User: A phenylalanine sits among aliphatic side chains in a helical site on the DUF6673 domain-containing protein of Ethanoligenens harbinense. How does this nanobody meet it?

Target: MEINGVTLDLDLDDMDKAEQVQKVIEGMQSKIEQVKETDDYVTGGRKVCRIVNDCFNQIFGTGTSEKIFEGMKLTPHIDAFVALGDAIKEQKEQQNAHMQSVCHKYSPNRTERRARKK

Starting nanobody: QVQLVETGGGLVQTGGSLRLSCKASGRTLFYGVRGWFRQAPGKERDFVAKINTHRGTTTYADSVKGRFTISRDNASNMVYLLMNNLKPEDTAVYYCAAGFVLDLFLSDPDAYDYWGQGTQVTVSS

A model of the two together, with the target as the first chain:
């Protein structure tokens, strides 16, 4: 995927990368809830940018957020995170279609609810 | 807490139009997303449309794209769904919802924190 001219390698067919991404997304949930409880617009916006920076750095490597973003500009951070979410969803849908095909052939009663947002 | 109230549902003929409204009251969410979902009898709640309150970016389910328009009025905490060219398969209870911009998978109802009570839309043939 590409964000602000920076090429980022996201391959969720790699189970190590998939596990890393899952852990990063799960680790964000408490921070996201803290932002929802923040009463100050600027403080909340800064927290949003920091969460997105940490997310990209943990998934794509230290220093990634400095390549993608200029400071704490809110709109670019939100747009990048939405793009990341879209890319994850697209790859998970391809994996789910593949796994459903395999499970139907060998184990049609297989069900899974791996990622659950709270 | 945020309370959401839908209005504007009713009975309409195929090809007709309706405009649904959703008023939010209570503590507003910074960096929010407002969505519309619908639930036909015996079916799960399906995504219809969403709008980012920060930028006004919209997303639509494929089944309604080109026919439905989501819009907002941040000053009044209102979100609207203009439904044109209605079809019998659009018959459902329509719900508005409120979520947060960093929640992933906002086409999934589980991603939304707050829900309205729903309003019935019935499209007759």
């Amino acid at each position: 995927m590409e964000i602000n001219g920076v090429t980022l390698d996201l391959d969720l067919d790699d189970m190590d990368k998939a596990e890393q991404v899952q852990k990063v997304i799960e680790g964000m949930q408490s921070k996201i809830e803290q932002v929802k409880e923040t009463d100050d617009y600027v403080t909340g916006g800064r927290k949003v940018c920091r969460i997105v920076n940490d997310c990209f750095n943990q998934i794509f490597g230290t220093g990634t957020s400095e390549k993608i973003f200029e400071g704490m500009k809110l709109t670019p951070h939100i747009d990048a995170f939405v793009a990341l979410g879209d890319a994850i969803k697209e790859q998970k849908e391809q994996q789910n279609a593949h796994m459903q095909s395999v499970c139907h052939k060998y184990s049609p009663n297989r069900t899974e609810r791996r990622a659950r947002k709270k | 807490q945020v309370q959401l109230v839908e209005t504007g549902g009713g009975l309409v003929q195929t090809g007709g139009s309706l405009r649904l409204s959703c008023k939010a009251s209570g503590r507003t969410l910074f960096y929010g997303v407002r969505g519309w979902f619908r639930q036909a009898p015996g079916k799960e709640r399906d995504f219809v449309a969403k709008i980012n309150t920060h930028r006004g970016t919209t997303t639509y389910a494929d089944s309604v794209k080109g026919r439905f328009t989501i819009s907002r009025d941040n000053a009044s905490n209102m979100v609207y769904l203009l439904m044109n060219n209605l079809k019998p398969e659009d018959t459902a209870v329509y719900y508005c919802a409120a979520g947060f911009v960093l929640d992933l998978f906002l086409s999934d109802p589980d991603a939304y924190d707050y829900w309205g009570q729903g309003t019935q839309v019935t499209v007759s043939s």

Expert: Binder L102 and L104, in CDR3, lie against that residue, target F81. CDR1 reaches target Y41, and CDR2 reaches target T75 and D79. All structures and binding effects here are computed, not measured. Numbering is sequential along each chain, not by an antibody scheme. Each variant is built on and compared with the reference, the best design so far.

User: Does Y31S/L102M/D103Y/D113E impair binding?

Expert: Yes, predicted binding is severely impaired, with no reliable pose. In the reference, binder Y31 lies against target Y41, binder L102 sits among hydrophobic side chains, and both aspartates pair with target K36. No single edit can be blamed.

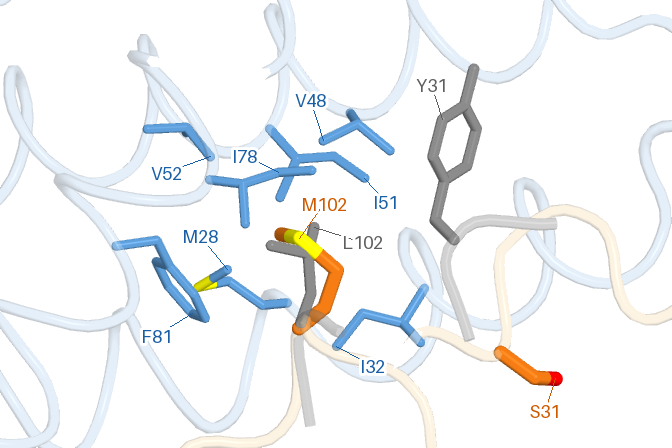
L102M and Y31S, old side chains gray and new ones orange, with target residues including I32, V48 and F81 in blue. The close-ups each come from a single predicted structure, whose polar contacts are dashed; the description keeps to bonds found in a majority of the models.

User: Does N52I/T57S/D103R hurt binding?

Expert: No, predicted binding is essentially unchanged. Binder R103 trades the salt bridge to target K36 for one to E33 and a hydrogen bond to Q29. Neither CDR2 edit makes a lasting contact, and the reference stays.

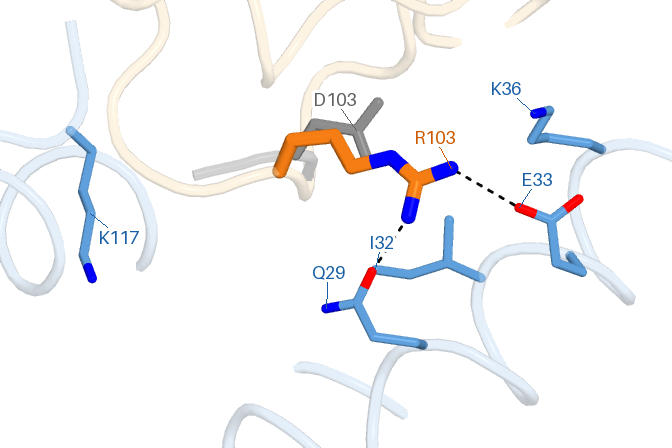
D103R with target Q29, E33 and K36.

User: Does F30G/H54R/F100H leave binding intact?

Expert: No, modelled binding falls sharply, and no dependable pose emerges. Binder F30 normally meets target Y41, binder H54 meets L74 and I78, and binder F100 meets I32 and V35. Changing hydrophobic contacts in every loop at once may remove too much support.

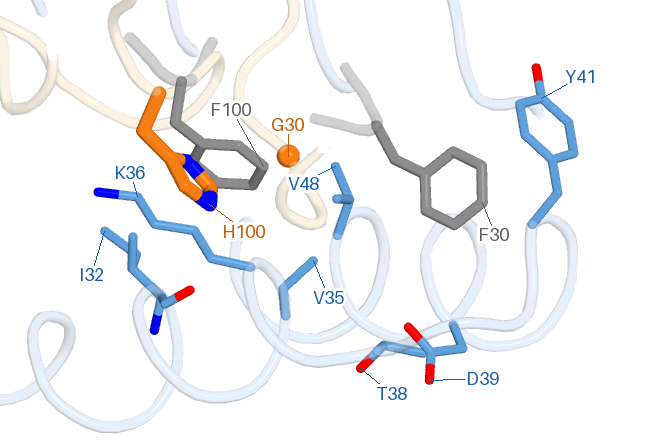
F100H and F30G, laid onto the reference pose, with target I32, V35 and Y41.

User: Does D103R alone retain less affinity than the reference?

Expert: No, predicted affinity is about the same. The arginine again reaches target Q29 and E33, and also touches I32, but its positive charge near target K36 may cancel those gains.

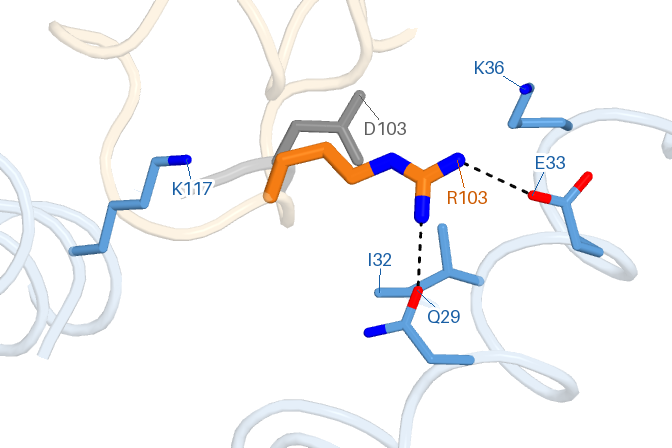
D103R with target Q29, I32, E33 and K36.

User: Is L102F harmful or helpful?

Expert: Harmful, the predictions suggest. The ring keeps leucine's contacts with target I32, V48, I51 and F81 and adds V52. However, the binder shifts, losing its hydrogen bond from H54 to target T75 and its salt bridge from D103 to target K36. The extra bulk probably fits only at a cost elsewhere.

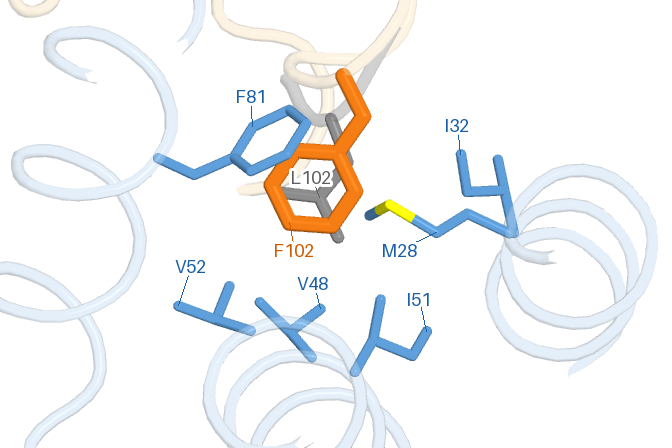
L102F with target I32, V48, I51, V52 and F81.

User: Does R27K/R55S/L102Y impair binding?

Expert: Yes, predicted binding is greatly impaired, and the binder cannot be placed with confidence. Serine cannot reproduce binder R55's salt bridge to target D79, and tyrosine brings bulk and a hydroxyl to a hydrophobic patch. Either could matter, as could replacing binder R27, the partner of target D39.

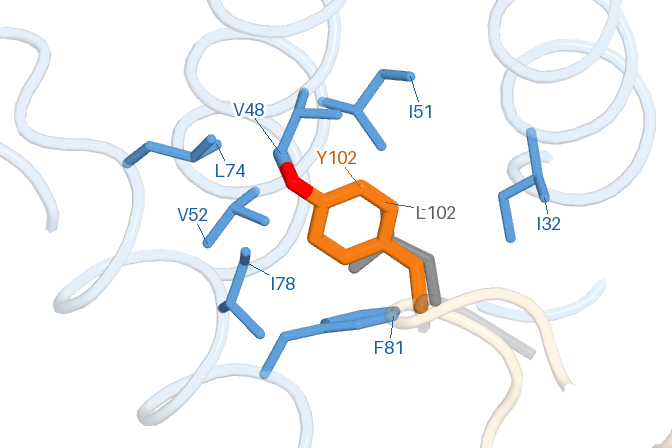
L102Y with target I32, V48, I51 and F81.

User: Does R27S/Y31W/H54V/D113E hurt binding?

Expert: No, computed binding hardly changes. The pose moves: binder S27 loses the arginine's contacts, W31 rests on target K36 instead of the Y41 region, and binder V54 keeps only target I78. Binder E113 preserves the salt bridge to target K36. The original CDR1 contacts seem replaceable here.

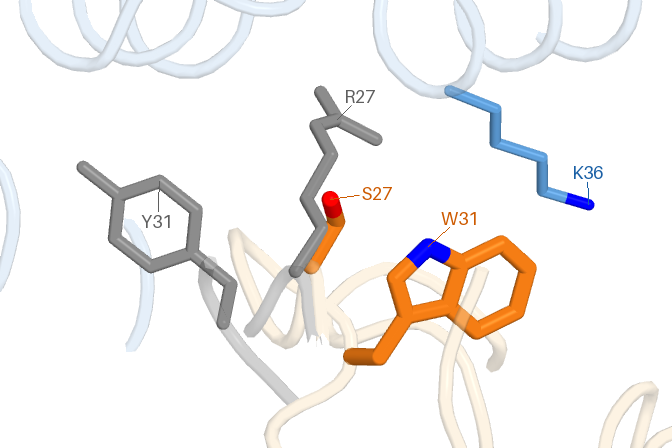
Y31W and R27S with target K36, the old binder laid onto the new pose.

User: Does H54R leave binding intact?

Expert: Yes, essentially untouched in the prediction. Arginine keeps the hydrogen bond to target T75 but gives up packing against L74 and I78. As the pose shifts, binder R55 switches its salt bridge from target D79 to D86. The starting design remains the reference.

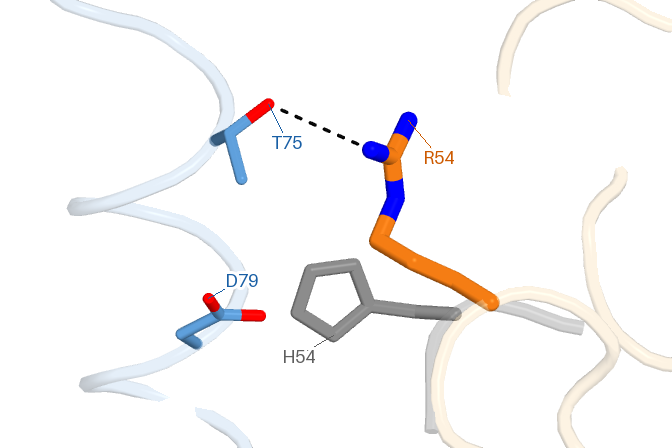
H54R with target T75 and D79, the old binder laid onto the new pose.

User: Does the L29F/H54R/T57S/D103R variant retain less affinity?

Expert: No, it is predicted to hold more, and becomes the reference. Binder F29 lies against target Y41 and L74, where leucine had no stable contact. Binder R54 hydrogen-bonds to target T75, and binder R103 to target Q29. The other edits appeared in neutral variants, which hints at the new ring, but nothing isolates it.

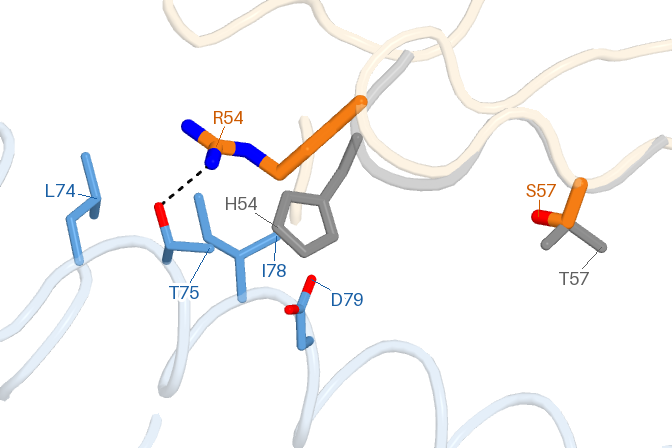
H54R and T57S with target T75 and I78, the old binder laid onto the new pose.

User: Is F30G/N52I/D108S harmful or helpful?

Expert: Helpful, by prediction, and all are carried forward. Binder I52 settles against target V82, which asparagine only grazed. Glycine gives up binder F30's broad contact around target Y41 and V48, while binder F29 gains target G44. Binder position 108 stays out of contact. Better CDR2 packing may outweigh the lost ring.

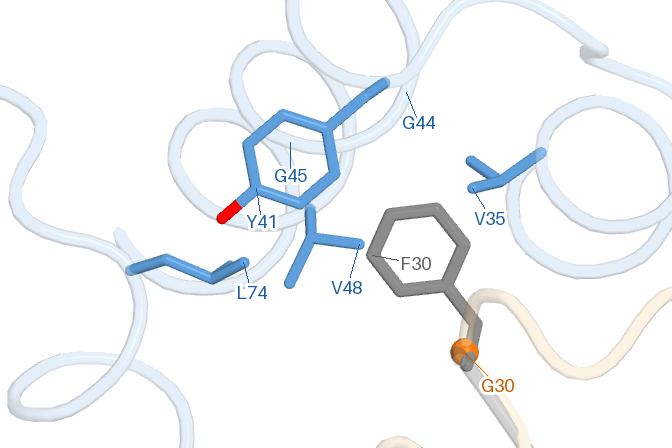
F30G with target V35, Y41 and V48.

User: Does G30F/R54H/L104I/S107T impair binding?

Expert: Yes, modelled binding is impaired. Binder F30 returns to target Y41 as binder F29 loses it, suggesting that the rings compete. Binder H54 lacks arginine's hydrogen bond to target T75. The conservative CDR3 edits keep their contacts with target I25, F81 and K89.

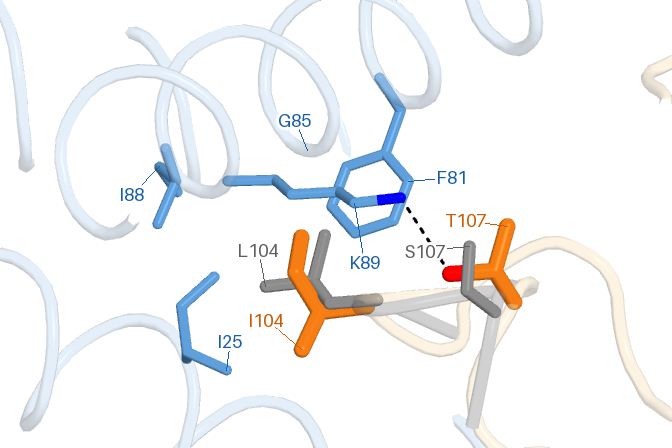
L104I and S107T with target I25, F81 and K89.

User: Does L106S hurt binding?

Expert: No, it is predicted to help, giving a new reference. Neither side chain at this CDR3 position holds onto the target, so the effect looks indirect. The binder repositions: its R54 forms a salt bridge with target D79 and its R55 meets target V82, while its R27 releases target K36 and D39.

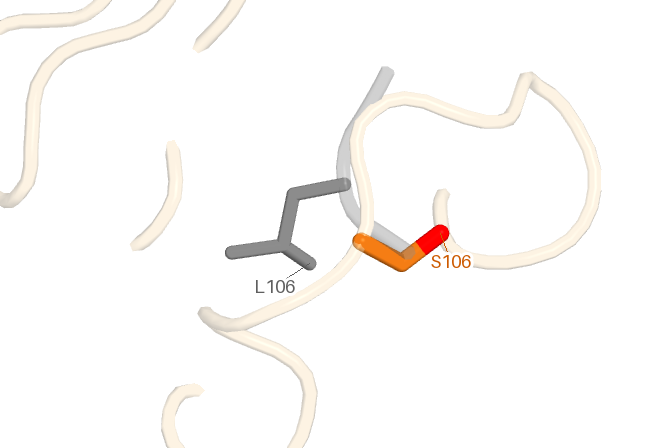
L106S, the old binder laid onto the new pose, with no target residue near enough to draw.

User: Does I52F/R54E/V101L leave binding intact?

Expert: No, predicted binding drops steeply, leaving no trustworthy pose. Glutamate puts a negative charge where arginine paired with target D79, so repulsion is plausible. The other edits may crowd target V82 and I78.

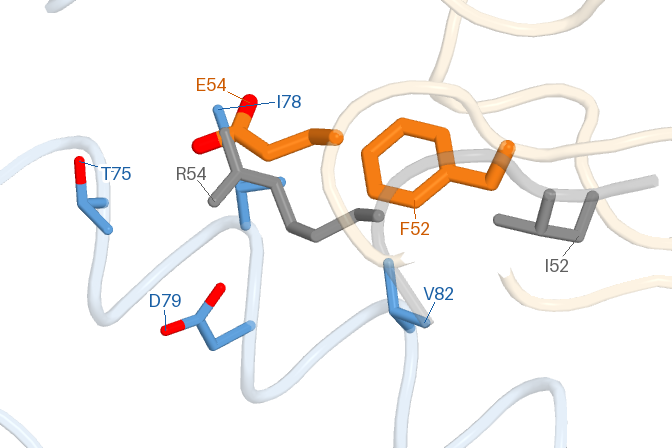
R54E and I52F with target I78, D79 and V82.

User: Does the V33I variant retain less affinity?

Expert: Yes, it is expected to retain less. This CDR1 position has no persistent target contact either way, yet binder R54 loses target I78 and binder R103 loses its hydrogen bond to the backbone of target Q29. The contacts do not explain how.

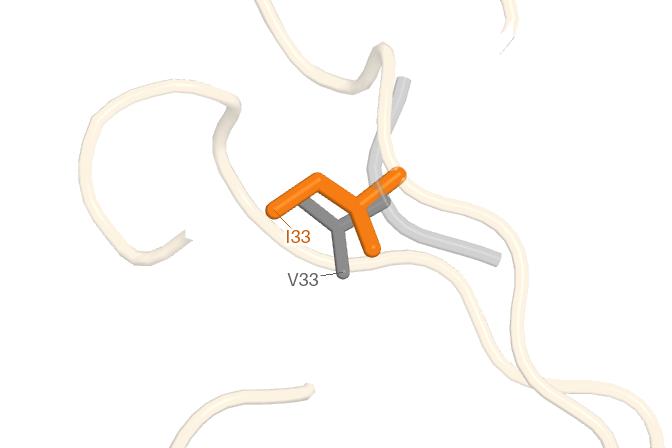
V33I, with no target residue near enough to draw.

User: Is R54H harmful or helpful?

Expert: Very harmful, according to the prediction. Histidine still touches target I78 but loses the salt bridge to D79, probably because it is shorter and mostly uncharged. The earlier H54R variant lacked that bridge, which may be why it was neutral.

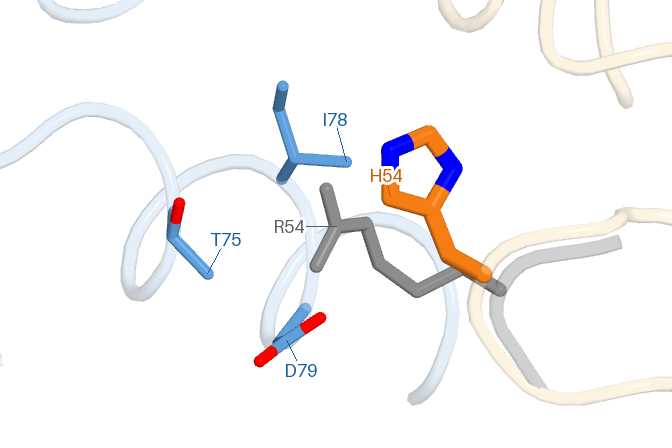
R54H with target T75, I78 and D79.

User: Does S57G impair binding?

Expert: Yes, computed binding is impaired. The serine's hydrogen bond to target D86 disappears, and neighbouring CDR2 residues lose target I78 and A83. Besides lacking a hydroxyl, glycine may loosen the loop.

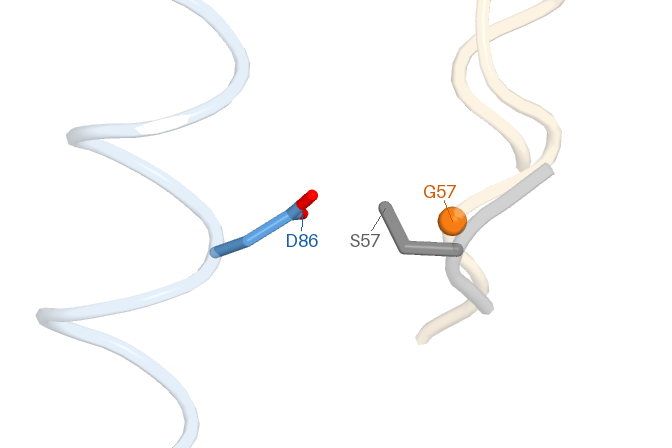
S57G with target D86.

User: Does F100L hurt binding?

Expert: No, predicted binding is about the same, and the reference stays. Leucine keeps target K36 but loses the ring's contacts with I32, V35 and V48. Why that costs so little is unclear from the contacts.

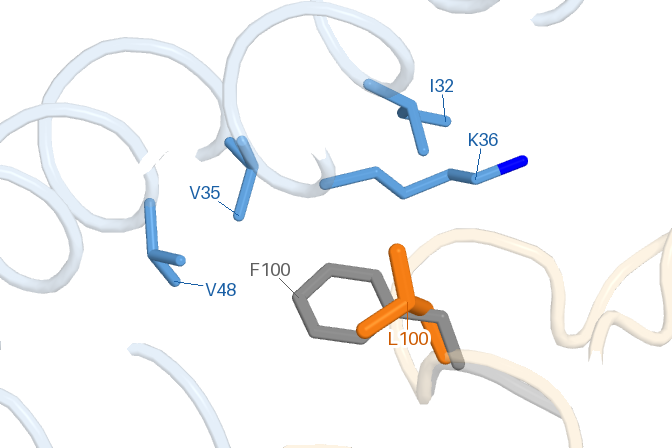
F100L with target I32, V35, K36 and V48.

User: Does L102A leave binding intact?

Expert: No, predicted binding is far weaker, with no credible pose. Leucine nestles among target I32, I51 and F81, and alanine's methyl group probably leaves that hydrophobic pocket unfilled.

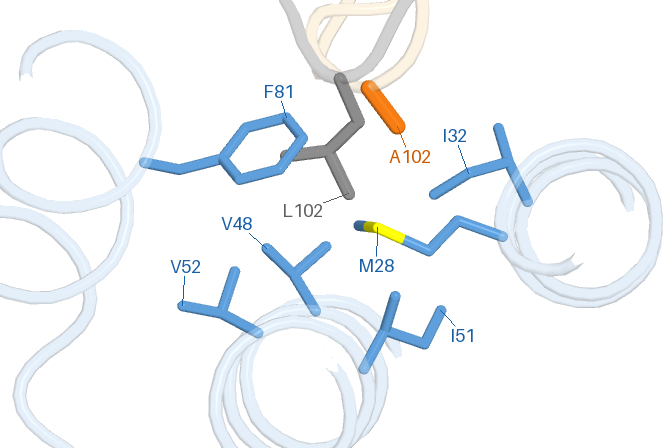
L102A with target I32, I51 and F81.

User: Which design comes out best?

Expert: The one carrying L29F/F30G/N52I/H54R/T57S/D103R/L106S/D108S. It is predicted to bind far better than the start, with moderate confidence in its modelled interface.

Final design: QVQLVETGGGLVQTGGSLRLSCKASGRTFGYGVRGWFRQAPGKERDFVAKIITRRGSTTYADSVKGRFTISRDNASNMVYLLMNNLKPEDTAVYYCAAGFVLRLFSSSPDAYDYWGQGTQVTVSS

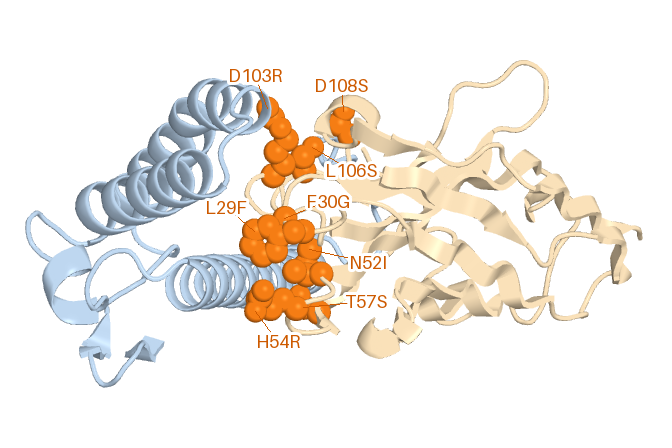
The whole final complex, target pale blue and binder pale orange, with side chains that differ from the start as orange spheres.

User: What does this target want from a binder?

Expert: The predictions favor leucine at binder position 102, against target I32, I51 and F81, with hydrophobic binder residues V101, L104 and F105 alongside. In CDR2, they favor arginine at 54 to pair with target D79 and serine at 57 to hydrogen-bond to target D86. Binder F29 on target L74 and binder I52 on target V82 also belong to the favored design, though neither gain is isolated. Serine is preferred to leucine at binder position 106, while 100 tolerates leucine and 103 either charge.

The predictions argue against alanine or an aromatic ring at binder position 102, isoleucine at 33, glycine at 57, and giving up the positive charge at 54 once it reaches target D79.